# Designing a minibinder for D-aminoacyl-tRNA deacylase

The target is bacterial D-aminoacyl-tRNA deacylase.

Target sequence: MRLLIQRVTNATVTVDSERLGEISTGILALVGFGLEDTRDLPSSPVWKKMLDKVFHLRIFPDDEGRMNKSLVDITGDLMIISQFTLYADCKKGRRPSFTNACPPDVASFLFDTLLEDAHCQAPGHVATGRFGAMMELDFTNWGPVTIMLDSTTI

Starting minibinder: GKRKEKELKFGGLTIVLLKREKDGIIRMMFKVTFNNGKRDKEVTYFIKVKVKSEEEKEKAYREVAKELAKEFEKKFGVKVDEEKILDLIR

Backbone model:
Amino acid sequence: MRLLIQRVTNATVTVDSERLGEISTGILALVGFGLEDTRDLPSSPVWKKMLDKVFHLRIFPDDEGRMNKSLVDITGDLMIISQFTLYADCKKGRRPSFTNACPPDVASFLFDTLLEDAHCQAPGHVATGRFGAMMELDFTNWGPVTIMLDSTTI
Amino acid sequence: GKRKEKELKFGGLTIVLLKREKDGIIRMMFKVTFNNGKRDKEVTYFIKVKVKSEEEKEKAYREVAKELAKEFEKKFGVKVDEEKILDLIR
């Protein structure tokens, strides 16, 4: 499982010209699942570890401007967006391959489970888009701060 | 908190509720799909309420059902009876 997280001042998600969600200061999390991610992944220790990083990584400034605050410390918002292209294989030619991405039915199940578990821990507002849709994201990356989390190396 | 899953179908809407309650906090995730043969939409709503008693819980559920009924009419053009939404939440 892969998470690409960005520190944002705001984020919105739109599908077919309709706004589905909006957050203020917090994290935009793009999530993808790989071929080895089974329906049992949410029961594994690494699942909890990946979520704990989203909520507890100290990537927000304190009163002295040091990165000492987590999403929980600031009561920040969380937007979670499905992004299977985090499993793009770009090793051959100019066309990305997605053969390493999890099948849609398993990915949809894992994504829904992630939304449930994230909502249980979320300090602020939670928003999401539509799984498998063409989505438009509008956000300001604050910093910038962009962190890749991979369940195989975490 | 124990995970509970319930479903309501009404007027082309399918509303799936996942509810967890722990330490006086009730977290509700509503996955709403709409299909009327011309449109296919899905929206996910996240609602959190803090309650100190069963009386406060019932009042919060009625307020959530009222607000969701307004949202479903606005977003999907479907008038869902508040009492059906309330029965889903309970």
């Amino acid at each position: 499982m892969r998470l690409l997280i960005q520190r944002v001042t705001n984020a919105t998600v739109t599908v077919d010209s309709e706004r589905l969600g909006e957050i203020s200061t917090g994290i935009l999390a793009l999530v993808g699942f790989g071929l080895e991610d089974t329906r049992d992944l949410p029961s594994s220790p690494v699942w909890k570890k990946m979520l704990d990083k989203v909520f507890h990584l100290r990537i927000f400034p304190d009163d002295e401007g040091r990165m000492n605050k987590s999403l929980v410390d600031i009561t920040g918002d969380l937007m979670i967006i499905s992004q299977f292209t985090l499993y793009a294989d770009c090793k051959k030619g100019r066309r990305p391959s997605f053969t390493n991405a999890c099948p849609p039915d398993v990915a949809s199940f894992l994504f829904d489970t992630l939304l449930e578990d994230a909502h249980c821990q979320a300090p602020g507002h939670v928003a999401t888009g539509r799984f498998g849709a063409m989505m438009e994201l509008d956000f300001t990356n604050w910093g910038p701060v962009t962190i890749m989390l991979d369940s195989t190396t975490i | 908190g124990k995970r509970k899953e319930k479903e309501l179908k009404f007027g082309g809407l399918t509303i799936v509720l996942l509810k967890r309650e722990k330490d006086g906090i009730i977290r509700m995730m509503f996955k709403v799909t709409f299909n009327n043969g011309k449109r296919d939409k899905e929206v996910t709503y996240f609602i959190k309420v803090k309650v100190k008693s069963e009386e406060e819980k019932e009042k919060a559920y009625r307020e959530v059902a009222k607000e969701l009924a307004k949202e479903f009419e606005k977003k999907f053009g479907v008038k869902v009876d508040e009492e059906k939404i309330l029965d889903l939440i309970r």

Every structure and binding effect here comes from computation rather than measurement.

## The binder's sheet

Problem: What does K6→R do in the binder's first strand?

Solution: Predicted binding is essentially unchanged. Neither side chain makes lasting contact with the target, and the starting design remains the parent sequence.

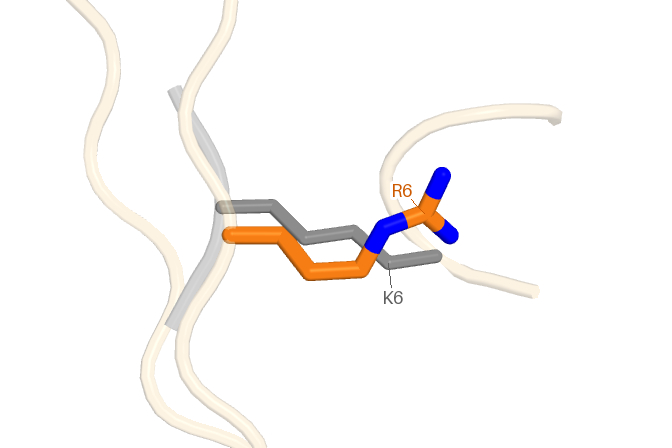
K6→R, with no target residue near enough to draw; close-ups show old side chains in gray, new ones in orange and target residues in blue. In every panel, a dashed line is a polar contact in that particular model; the discussion ignores those that don't recur across predictions.

Problem: What happens when R3→K, R20→L and K41→R are combined?

Solution: Computed binding goes down sharply, and the mutant is dropped. In the parent, binder R3 and K41 form salt bridges with target E116 and E18, while R20 rests against target C120. The mutant cannot be placed reliably, and no single mutation can be blamed.

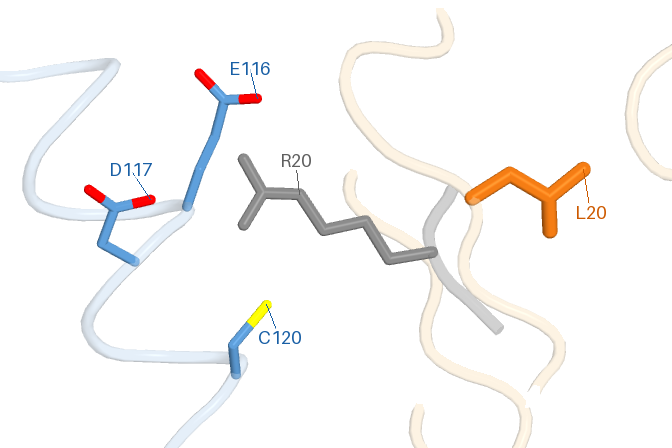
R20→L overlaid on the parent's pose, near target E116, D117 and C120.

Problem: How do M28→F, M29→H and V43→L fare together?

Solution: Predicted binding is greatly reduced, so the parent stays. Binder M28 and V43 only graze target H119 and L20, but M29 lies against target L115 and E116. Polar histidine may suit that spot poorly, though three mutations and an uncertain pose leave the cause open.

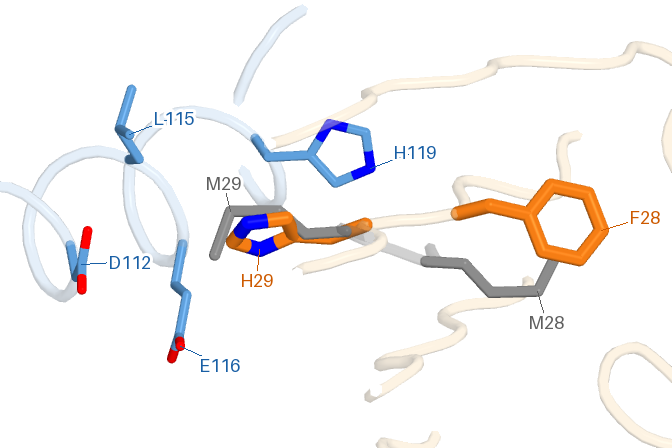
M29→H and M28→F, with target D112, L115, E116 and H119.

Problem: Back in the first strand, what about K4→M?

Solution: Computed binding goes up, and this mutant becomes the parent sequence. Neither residue steadily touches the target, so contacts do not explain the gain.

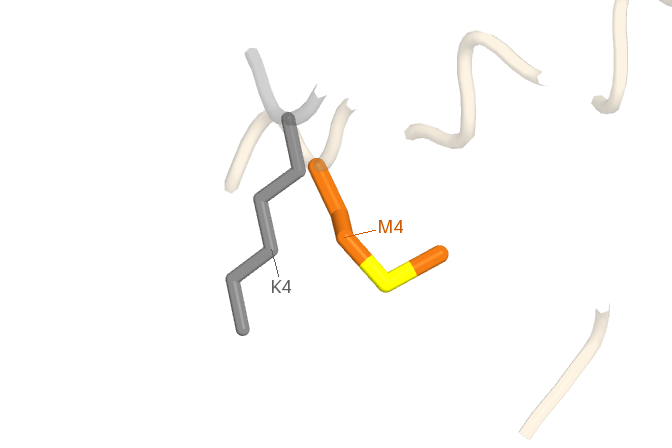
K4→M, with no target residue close enough to show.

Problem: What follows from K31→L in the third strand?

Solution: Predicted binding is much reduced, and K31 stays. This lysine forms a salt bridge with target D112, whereas the mutant has no dependable pose. Leucine cannot pair with a carboxylate, which suggests that the charge helps anchor the binder.

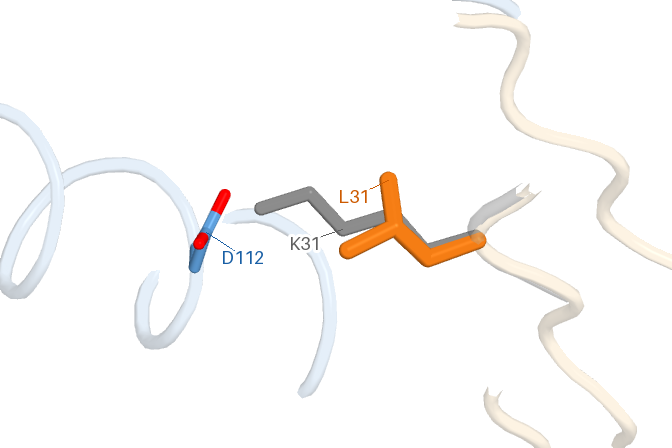
K31→L superimposed on the parent's pose, beside target D112.

## The target's helix and flanking loops

Problem: Does T44→I, in the binder's fourth strand, make a difference?

Solution: Computed binding holds about level, and the parent is kept. Both β-branched side chains sit against target T128, so the threonine hydroxyl appears dispensable.

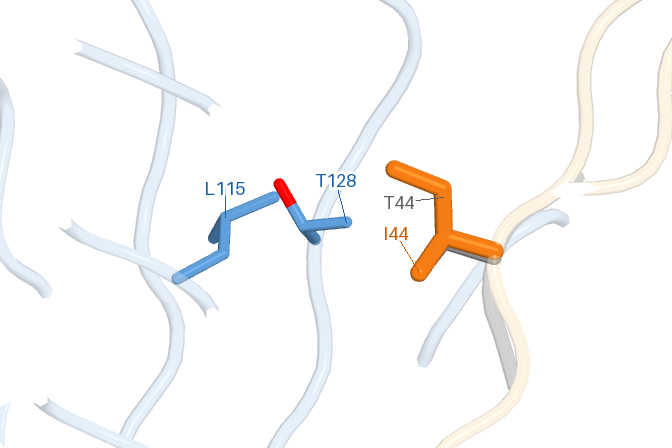
T44→I, with target L115 and T128.

Problem: What is the effect of R27→N in the third strand?

Solution: Predicted binding is improved, making this the new parent sequence. Asparagine still touches target H119 and C120 but gives up arginine's hydrogen bonds to their backbone. Meanwhile, binder K48 gains a hydrogen bond to the H119 backbone. The shorter side chain may leave room for that lysine.

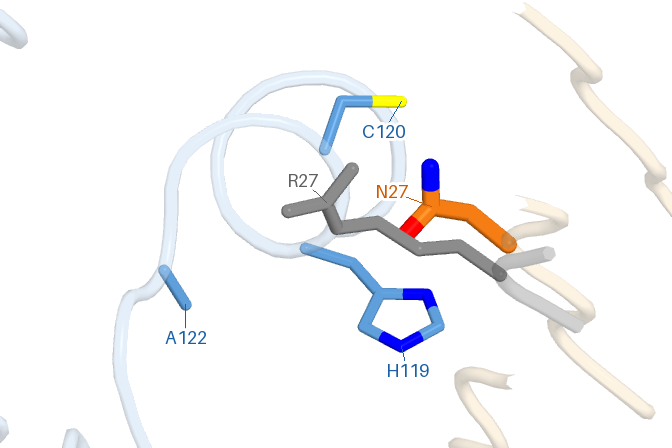
R27→N, with target H119, C120 and A122.

## The target's strand and the R130 loop

Problem: How does K75→R, in the binder's helix, compare with the parent?

Solution: Computed binding goes up, and R75 is carried forward. Both residues touch target E18 and hydrogen-bond to the backbone of target R19. Arginine adds a salt bridge to E18, which lysine makes in the starting design but not in this parent. Its broad guanidinium group plausibly serves both partners more easily.

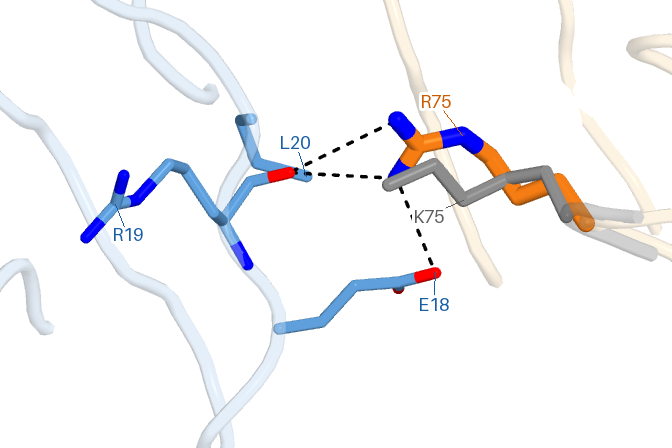
K75→R, with target E18, R19 and L20.

Problem: What if E42→Q removes a charge from the fourth strand?

Solution: Predicted binding hardly moves, so E42 stays. Either residue lies against target R130 and makes a backbone hydrogen bond with it, an interaction that needs no side-chain charge. A new salt bridge between binder R39 and target D16 brings no evident benefit.

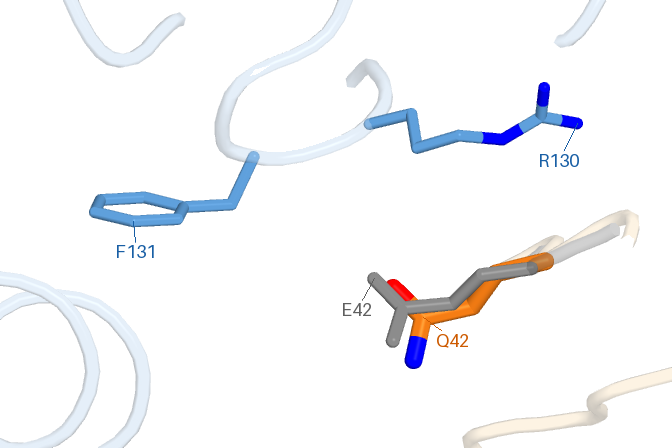
E42→Q, with target R130 and F131.

Problem: Where do N27→R, K38→G and R75→Q lead together?

Solution: Computed binding goes down steeply, and the mutant is set aside. Binder Q75 only brushes target E18, losing the salt bridge and the bond to target R19. Restored R27 bonds to the backbone of target H119, while binder K48 switches from that backbone to target P123's. Binder V43 gains contact with target L20, and loop position 38 stays clear of the target. The mutations at 27 and 75 are plausible causes, but neither is isolated here.

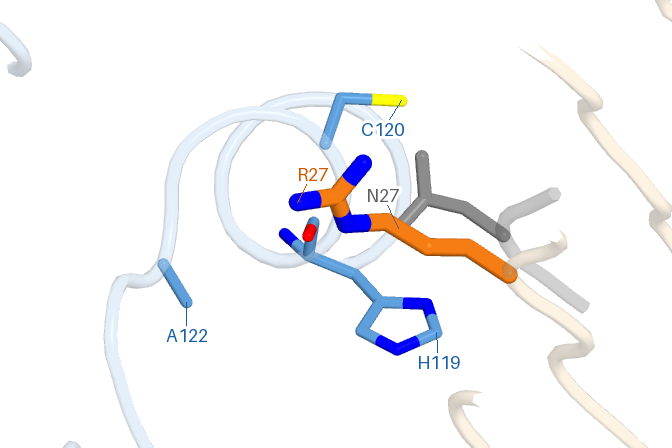
N27→R, with target H119, C120 and A122.

## The patch around target L115 and H119

Problem: What does M29→S do in the third strand?

Solution: Predicted binding is strongly reduced, and M29 is retained. Serine loses methionine's contacts with target L115 and E116, probably because it is too short. The fourth strand also rearranges: binder D40 replaces E42 in the backbone bond to target R130, and T44 leaves target T128. A new bond from binder K48 to the target's C120 backbone does not compensate.

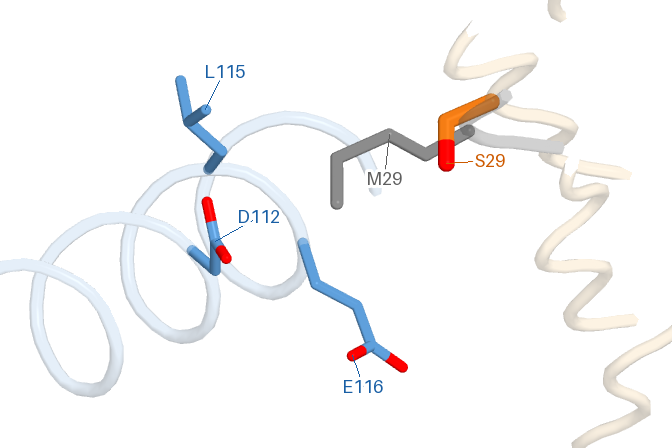
M29→S, with target D112, L115 and E116.

Problem: And K48→Y, in the fourth strand?

Solution: Computed binding goes down a long way, leaving the parent in place. Lysine hydrogen-bonds to the backbone of target H119 and A122, while the tyrosine mutant finds no convincing pose. A flexible, positive side chain probably suits the carbonyls at this helix end better than a rigid ring.

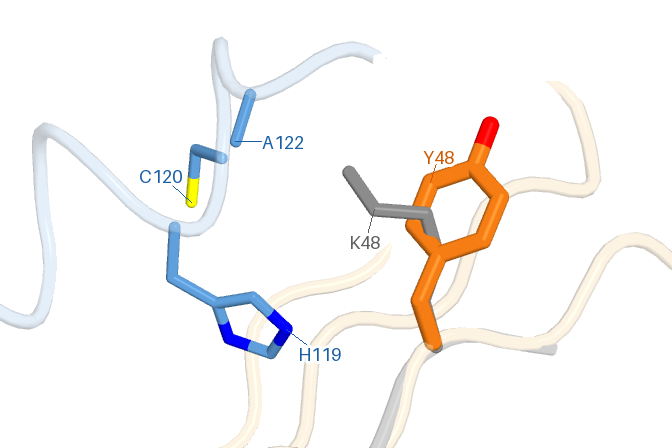
K48→Y laid onto the parent's pose, near target H119, C120 and A122.

Problem: How does the same strand respond to F46→T?

Solution: Predicted binding is heavily reduced, so F46 remains. Its ring spans target L115, H119, V126, A127 and T128. Threonine keeps only the H119 contact and adds a hydrogen bond to the V126 backbone, while binder N27 loses touch with H119. The polar bond apparently cannot replace broad nonpolar coverage.

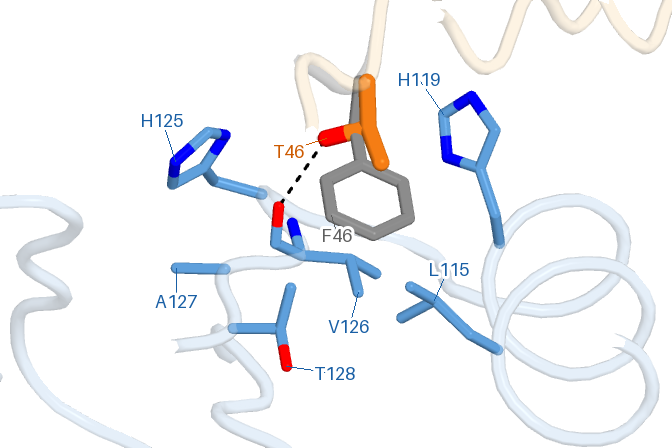
F46→T, with target L115, H119, V126, A127 and T128.

Problem: What comes of M28→L in the third strand?

Solution: Predicted binding is about the same, and the parent stands. Methionine scarcely reaches target H119, whereas the leucine mutant hydrogen-bonds to it through the backbone at binder positions 28 and 47. Binder K48 also settles against H119 as N27 loses contact, so the changes may offset one another.

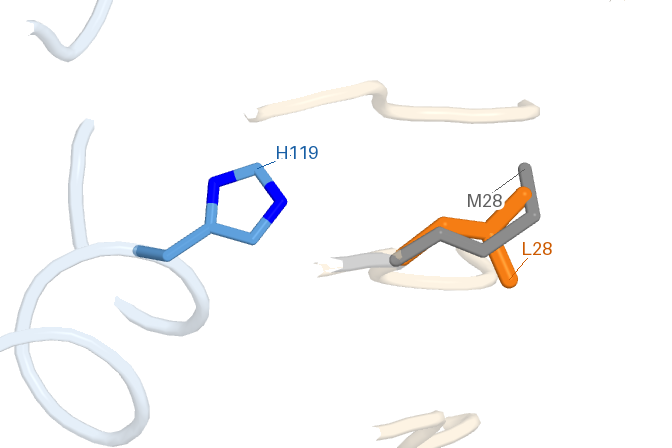
M28→L, with target H119.

## Target E116, E18 and L20

Problem: What results from combining L18→K, K41→L and V43→I?

Solution: Computed binding goes up, and all three mutations are kept. Binder K18 preserves leucine's contact with target E116 and adds a salt bridge, as binder R3 loses its own. Binder L41 and I43 rest against target E18 and L20, which their predecessors only skim. Binder R39 gains a salt bridge to E18 while R75 loses its close packing there. Binder D40 forms a salt bridge with target R130 and takes over the backbone bond from E42. Closer packing and new charge pairs may both help, but no mutation can be credited alone.

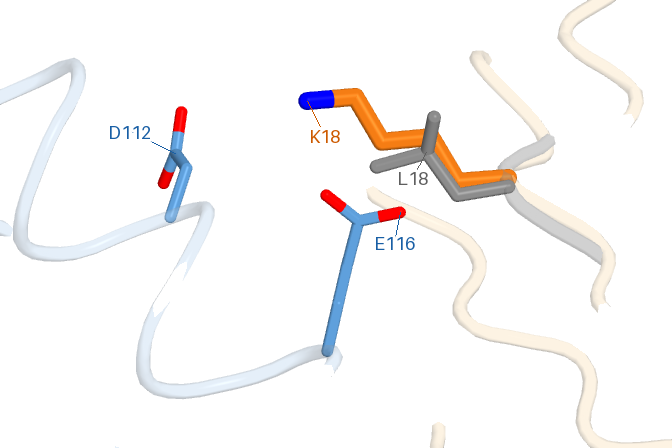
L18→K, with target D112 and E116.

## The whole interface

This last mutant is the best overall, carrying K4→M, L18→K, R27→N, K41→L, V43→I and K75→R. Its interface is modelled with confidence, and predicted binding is greatly improved over the start.

Final sequence: GKRMEKELKFGGLTIVLKKREKDGIINMMFKVTFNNGKRDLEITYFIKVKVKSEEEKEKAYREVAKELAKEFEKRFGVKVDEEKILDLIR

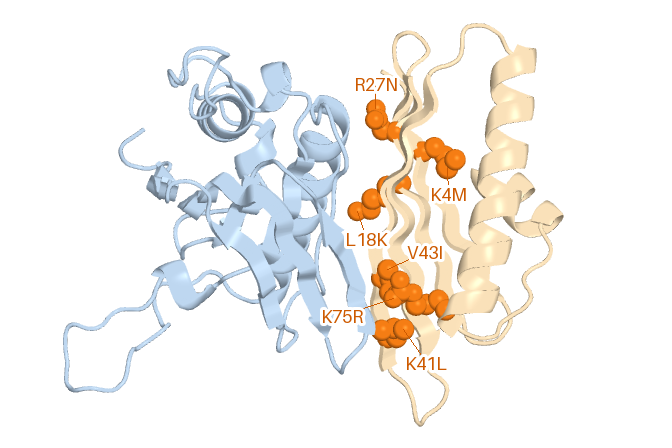
The final complex, with the target in pale blue, the binder in pale orange and side chains that differ from the start as orange spheres.

The predictions favor a nonpolar core, with a large aromatic at binder position 46 and methionine at 29 covering the patch around target L115. Around it, they favor positive side chains: binder K31 facing target D112, R75 facing target E18, and K48 at the helix end near target H119, with the smaller N27 alongside.

Support is less direct for binder K18 and R20 pairing with target E116 and D117, R39 and D40 pairing with target E18 and R130, and nonpolar L41 and I43 lining the target's strand. Binder positions 6, 28, 42 and 44 tolerate the modest substitutions tried. The changes to avoid are small polar residues at 29 or 46, leucine in place of the charge at 31, and tyrosine at 48.